# Nanobody variants against a bacterial DUF4258 protein

The target is a bacterial DUF4258 domain-containing protein.

Target sequence: MIEKIRTAVSTGNIEWQKHALERMLERGISRKRVKNILLSGEIIDAYPGDKPYSSFLVYGQDDGDVIHVVAAYDDKSGTCFIITVYRPDLKYFESNLKTRRKK

Starting nanobody, numbered sequentially rather than by an antibody scheme: QWQLVESGGGLVQAGGSLRLSCTASGRTIKDYEMGWYRQTAGNEREWVAFISSDGITVYADSVKGRFTISRDNAKNTVYLQMNSLKPEDTAVYYCARKKAGDSYPDGEAYWGQGTPVTVSS

This is the structural model for those sequences.
Amino acid sequence: MIEKIRTAVSTGNIEWQKHALERMLERGISRKRVKNILLSGEIIDAYPGDKPYSSFLVYGQDDGDVIHVVAAYDDKSGTCFIITVYRPDLKYFESNLKTRRKK
Amino acid sequence: QWQLVESGGGLVQAGGSLRLSCTASGRTIKDYEMGWYRQTAGNEREWVAFISSDGITVYADSVKGRFTISRDNAKNTVYLQMNSLKPEDTAVYYCARKKAGDSYPDGEAYWGQGTPVTVSS
């Protein structure tokens, strides 16, 4: 899956959801930084219940910042959809900022 | 109270198969996204497979084509069929219930106690 997402990013097959753009503006995260995370990051969680397409949580670092990107992928169009973007919180993630805390 | 109990772990030779079960009590799983994480010795916990309430599945690349997740809502149970097992699959396997949707940063998951799987070469 991560290779399909990376191919979509490299070929400009990206759609930015309104919610994602709003969060990126609020959090000062550029489209370039999101693309860098998707090109070098790894999938650390998945959400098959998301509609219309399953989504994936991508962990990555860009210029020393850890950023989480939630992306969906449409196999038919080869399009990557950016659902949301945030900096992970130690309240929910362990000190590596990749591993979800056990409740 | 919500509880998840995993079973079906054990010792198996490489190339073998195991079927893990996760039975929920206290609440039905029918409206929940269910799945599996695993933790290898000395390593981070990683996602394995998840199934939506309506049966859509996703797999980690490391297990895709070898593992199959399924659910039986009538038995309040989730299964992980593990085929063509490798020593790298040696881990404690945890059943989890996930909240569906866009609660990603603060999405809580309920976890079982885990079932150990050892794959010997």

All structures and binding changes here are computed predictions, not measurements.

## CDR1 and CDR3 around the target's Tyr47 and Tyr86

With Glu33Tyr in the binder's CDR1, the predicted interface is about as stable as before, so the starting design stays. Glu33 lies against the target's Tyr47 and Pro48 and hydrogen-bonds to the backbone of Gly49. Tyrosine keeps that packing and bonds instead to the target's Asp50 and Pro48 backbone. One polar attachment to this loop seems to stand in for another.

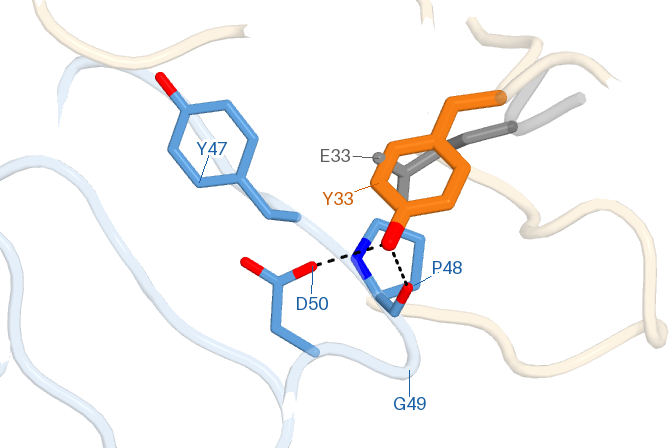
Glu33Tyr, with the old side chain in gray, the new one in orange, and target residues Tyr47, Pro48, Gly49 and Asp50 in blue. Each close-up shows one of several predicted models, with close polar atoms joined by dashes; the text follows the consensus of the predictions, so the two can differ.

Pro105Glu in CDR3 is predicted to bind more strongly than the starting design and is carried forward. Proline only rests against the target's Tyr86. Glutamate preserves that contact and adds a salt bridge to the target's Arg27, a charge pairing that may account for the gain.

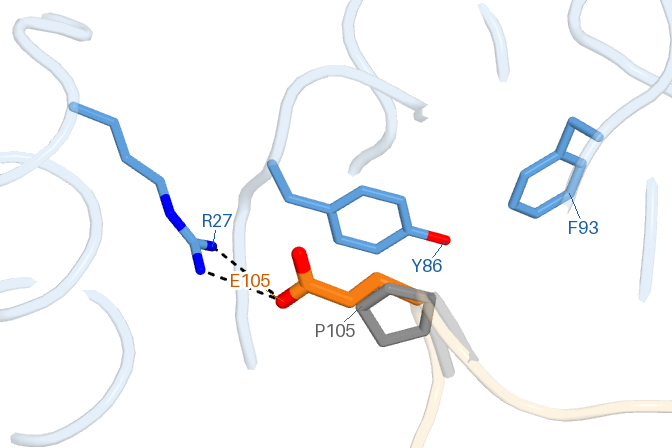
Pro105Glu beside target residues Arg27, Tyr86 and Phe93.

Tyr104Asp is flagged as probably far looser than the best design so far. The tyrosine nestles among the target's Tyr47, Asp50, Val70, Ile83 and Thr84, hydrogen-bonding to Asp50 and making a backbone hydrogen bond with Arg100. Aspartate trades all this for a hydrogen bond to the target's His19 and a salt bridge to Arg23. Those apparently cannot replace a ring in a largely hydrophobic pocket.

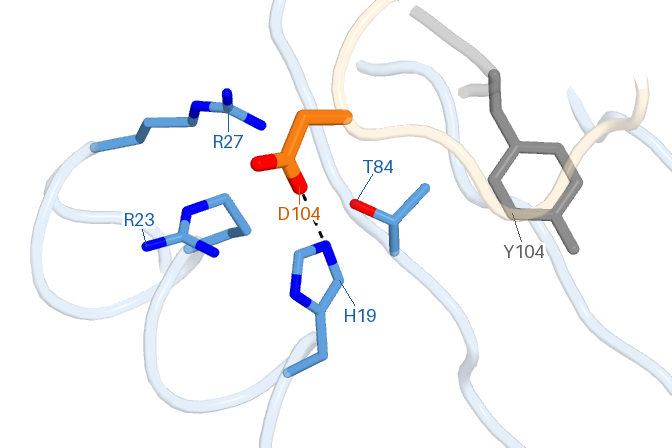
Tyr104Asp, with the old binder laid onto the new pose, near target residues His19, Arg23, Arg27 and Thr84.

## Along the target's Asp45 to Gly49

The modelled interface is less stable after Val58Ile in CDR2, so valine stays. Both side chains touch the target's Ala46, Pro48 and Phe56, and the mutant even brings the binder's Phe50 against Ala46. The contacts don't explain the loss, though the extra carbon may crowd a snug site.

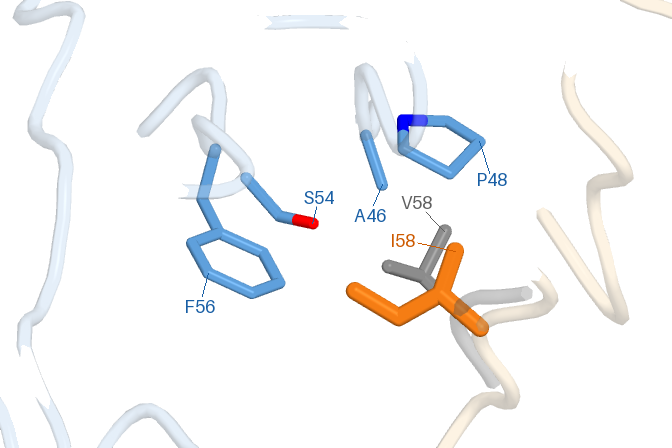
Val58Ile among target residues Ala46, Pro48, Ser54 and Phe56.

Against the best design so far, Lys98Arg in CDR3 is computed to be stronger, and it joins Glu105. Arginine repeats lysine's contacts with the target: a salt bridge to Asp45, a hydrogen bond to the Ala46 backbone and packing against Tyr47. Its flat guanidinium group offers more hydrogen-bond donors and may meet the same partners with better geometry.

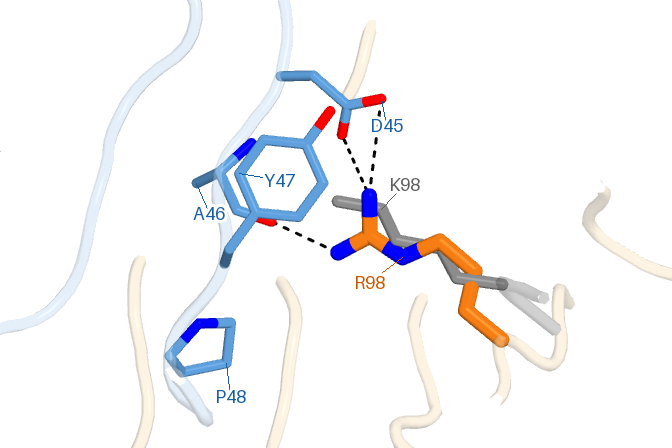
Lys98Arg alongside target residues Asp45, Ala46, Tyr47 and Pro48.

Glu33Tyr, now in a binder carrying Glu105 and Arg98, is expected to bind far more loosely and is dropped. Glutamate's hydrogen bond to the target's Gly49 backbone disappears again, but this time tyrosine merely leans on Pro48 and Gly49, with no replacement bonds. The binder's Arg98 also ends up near the target's like-charged Arg100. A swap that is neutral in one background can be costly in another.

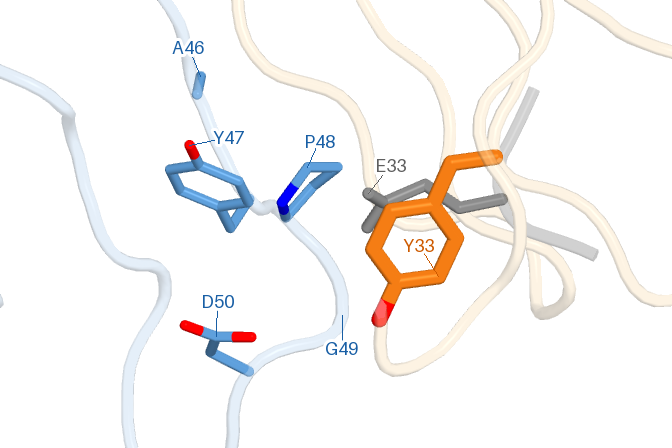
Glu33Tyr next to the target stretch from Ala46 to Asp50.

## The target's Val70 pocket and neighboring loop

After Tyr104Leu, the interface is predicted to be less stable. Leucine only grazes the target's His19, Ile83 and Thr84, losing tyrosine's hydrogen bonds and its contacts with Tyr47 and Val70. The binder's Glu105 also comes off the target's Tyr86. Hydrophobicity alone seems insufficient here.

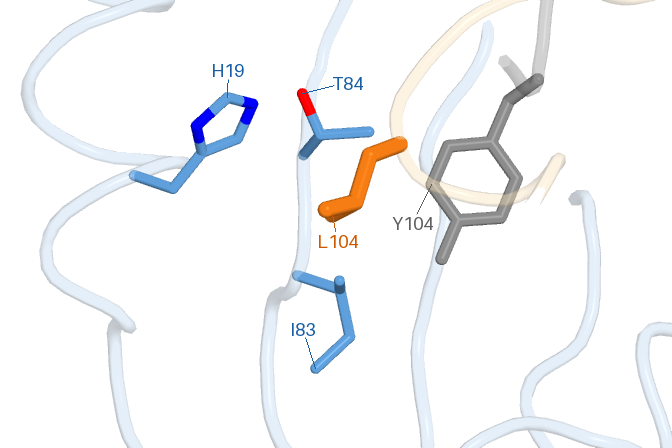
Tyr104Leu, with the old binder laid onto the new pose, near target residues His19, Ile83 and Thr84.

Tyr104Val comes out far weaker in the prediction than the best design so far. Valine makes only glancing contact with the target's Tyr47 and Arg100. It is probably too short to reach Val70 and Ile83 as tyrosine does, and it has no polar group for the target's Asp50.

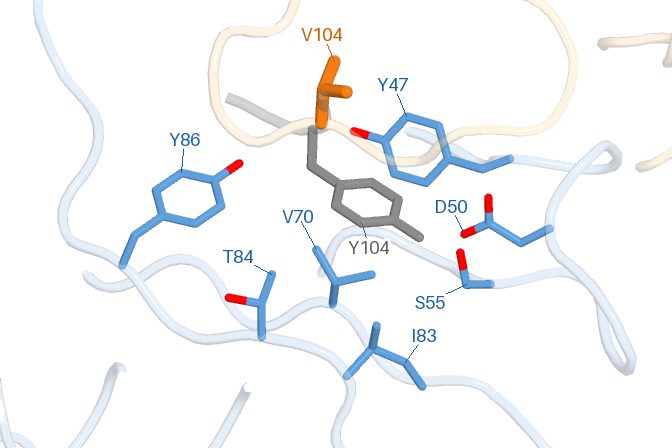
Tyr104Val among target residues including Tyr47, Asp50, Val70, Ile83 and Thr84.

Back in CDR1, Glu33Trp is flagged as probably much looser. The indole spreads over the target's Tyr47, Pro48 and Gly49, but glutamate's hydrogen bond is gone, and the binder's Arg98 again sits near the target's Arg100. Broader packing does not appear to compensate.

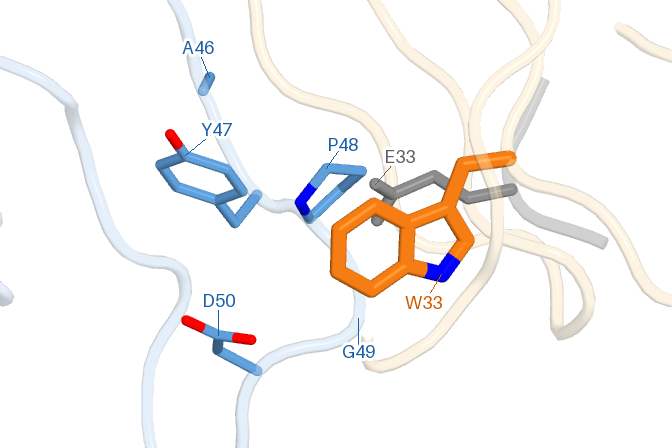
Glu33Trp beside target residues Ala46 through Asp50.

Tyr104Trp leaves the modelled interface about as stable as before, and tyrosine is retained. Tryptophan reproduces tyrosine's packing and its bonds to the target's Asp50 and Arg100, adding hydrogen bonds with Ser55 and Tyr86. Those extras bring no clear gain, perhaps because the binder's Asp102 now lies near the target's Asp50. The pocket seems to accept either aromatic side chain with a hydrogen-bond donor.

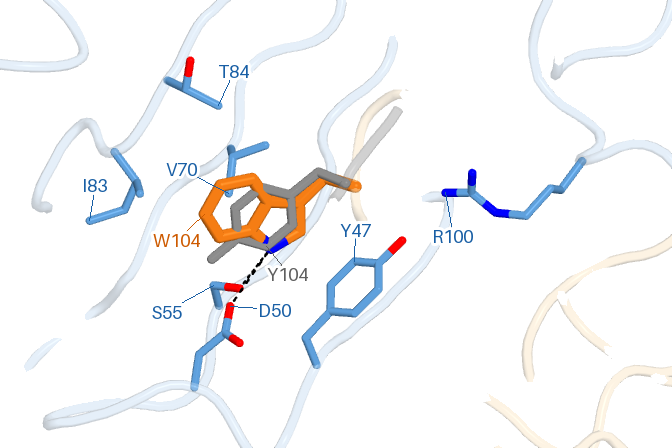
Tyr104Trp among target residues including Tyr47, Asp50, Ser55, Val70 and Arg100.

Compared with the best design so far, Glu33Met is predicted to be far weaker. Methionine touches the target's Tyr47 and Pro48 but makes no bond to Gly49, and the binder's Arg98 is once more close to the target's Arg100. Since methionine is roughly glutamate's size, this points to lost polarity or charge more than to bulk.

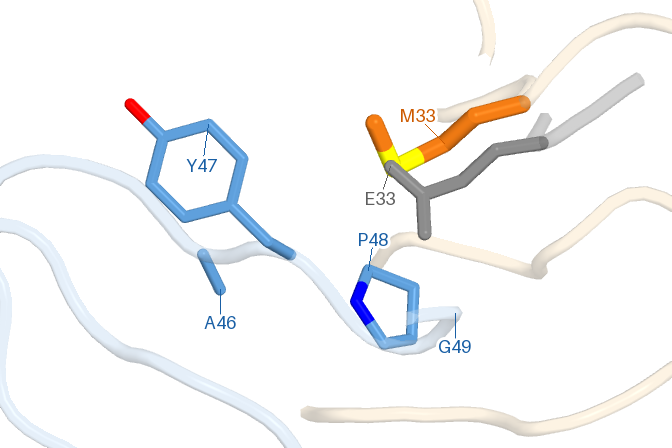
Glu33Met with target residues Ala46, Tyr47, Pro48 and Gly49.

The Tyr104Met mutant is expected to bind much more loosely. Methionine reaches the target's Tyr47 and Val70 and has backbone hydrogen bonds with Tyr86 and Arg100, but it gives up Asp50, Ile83 and Thr84. A flexible chain apparently does only part of the ring's job.

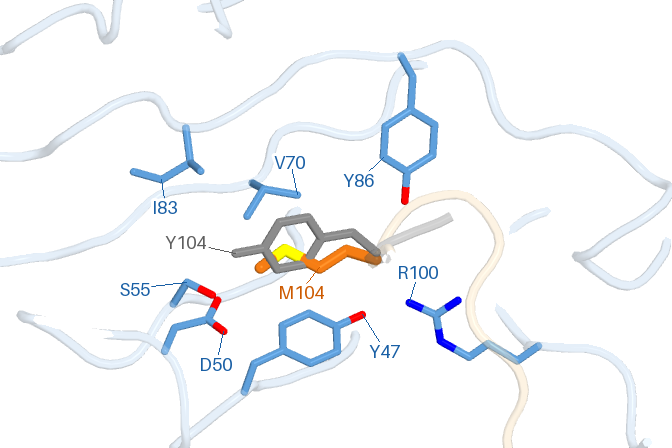
Tyr104Met among target residues including Tyr47, Val70, Tyr86 and Arg100.

## CDR3 at the target's Arg100, CDR2 at its Pro48

The predicted interface is far more stable after Gly107Pro, which is kept alongside Glu105 and Arg98. Glycine makes a backbone hydrogen bond with the target's Arg100, whereas proline lays its ring against that residue. The binder's Tyr104 also gains a backbone hydrogen bond with the target's Tyr47, and framework Tyr94 meets the target's Lys102. Proline restricts backbone motion, so it may hold CDR3 in a shape that suits the target.

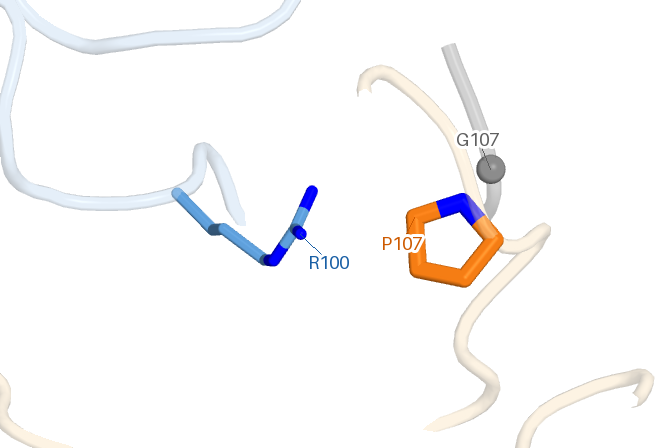
Gly107Pro next to target residue Arg100.

Ile56Thr in CDR2 is computed to be equivalent to the best design so far, and isoleucine stays. Threonine keeps the contact with the target's Pro48 and adds a hydrogen bond to Lys51, while the binder's Glu44 loses one to the target's Asn96. The changes may cancel, or neither may matter much.

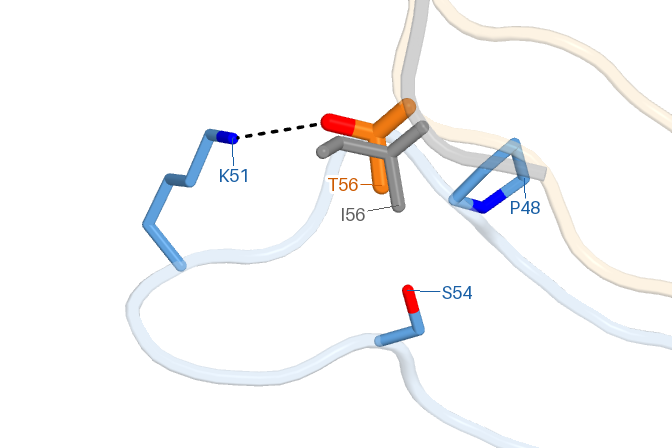
Ile56Thr near target residues Pro48, Lys51 and Ser54.

Val58Tyr is flagged as probably far looser. Tyrosine still touches the target's Pro48 and Phe56 and adds a hydrogen bond to Ser54, but loses valine's contact with Ala46. Packing is also lost between binder Tyr37 and target Asp45, and between binder Ile56 and target Pro48, suggesting that the ring displaces its neighbors.

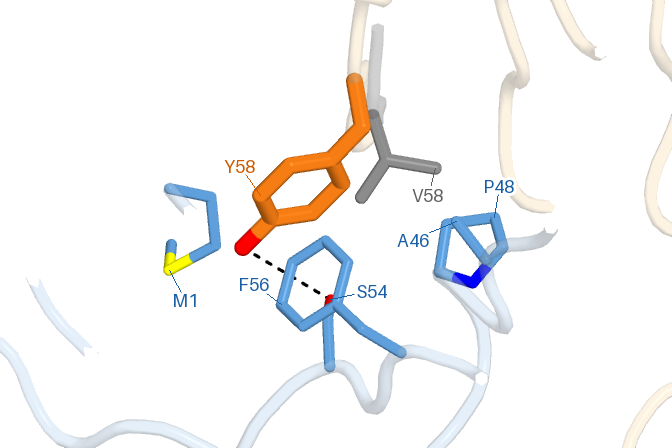
Val58Tyr among target residues Met1, Ala46, Pro48, Ser54 and Phe56.

With Val58Leu, the modelled interface is less stable. Leucine keeps valine's contacts with the target's Ala46, Pro48 and Phe56 and also reaches Ser54, so no missing contact explains the result. Every larger side chain tried here fares worse, which suggests a size limit.

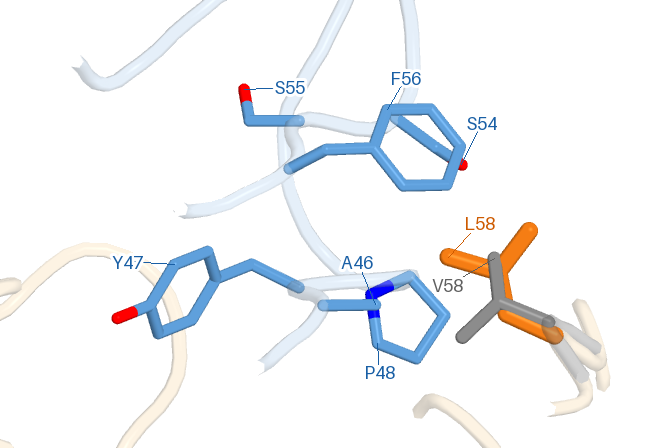
Val58Leu beside target residues including Ala46, Pro48, Ser54 and Phe56.

Ala109Ile in CDR3 is predicted to be stronger than the best design so far and is kept. Alanine has no consistent contact with the target, and isoleucine just brushes the target's Arg100. That is little to explain a gain, though the branched side chain might also steady the loop.

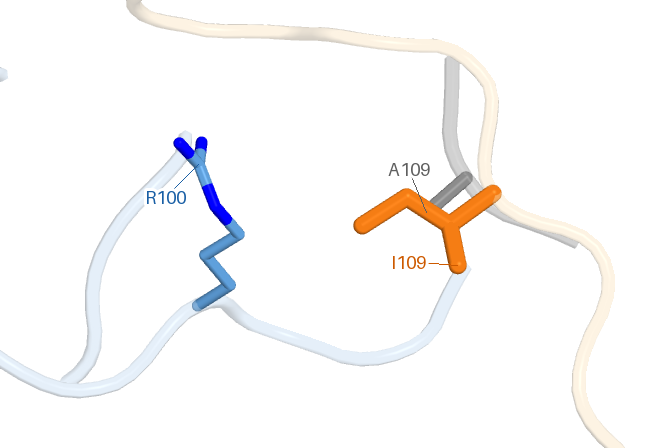
Ala109Ile near target residue Arg100.

## What this target wants from a binder

The best design overall carries Lys98Arg, Pro105Glu, Gly107Pro and Ala109Ile. It is predicted to bind far better than the start, with a confidently modelled interface.

Final sequence: QWQLVESGGGLVQAGGSLRLSCTASGRTIKDYEMGWYRQTAGNEREWVAFISSDGITVYADSVKGRFTISRDNAKNTVYLQMNSLKPEDTAVYYCARRKAGDSYEDPEIYWGQGTPVTVSS

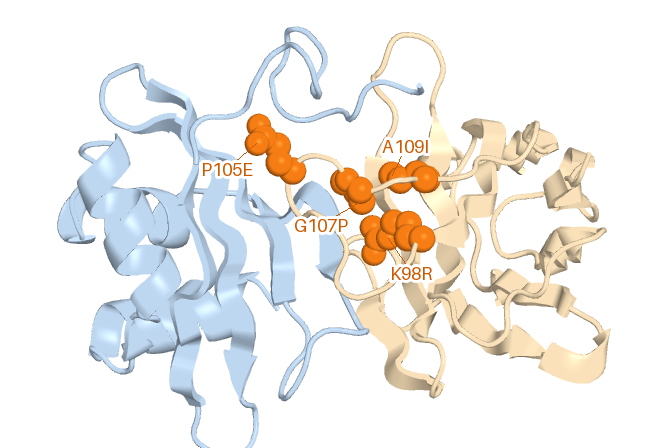
The final complex, with the target in pale blue, the binder in pale orange and side chains that differ from the start as orange spheres.

The predictions favor a binder that holds the target's Ile43 to Asp50 stretch while CDR3 fills the Val70 pocket and rests on Arg100. Along that stretch, they prefer arginine at binder position 98 to pair with the target's Asp45, glutamate at 33 to bond to the loop backbone, and a compact valine at 58. Position 56 takes isoleucine or threonine. The binder's framework Tyr37 and Trp47 also contact this stretch, though no swap tests them.

Further along CDR3, the predictions favor tyrosine or tryptophan at 104, glutamate at 105, proline at 107 and isoleucine at 109, with the proline giving the largest gain. In the final model, Glu105 lies against the target's Tyr86 and Tyr92 and bonds with Asp89 and Arg100, so its value may not rest on the earlier Arg27 salt bridge.

They disfavor non-aromatic residues at binder position 104, anything larger than valine at 58, and swaps at 33 that leave no hydrogen bond to the target's loop, even when those add packing.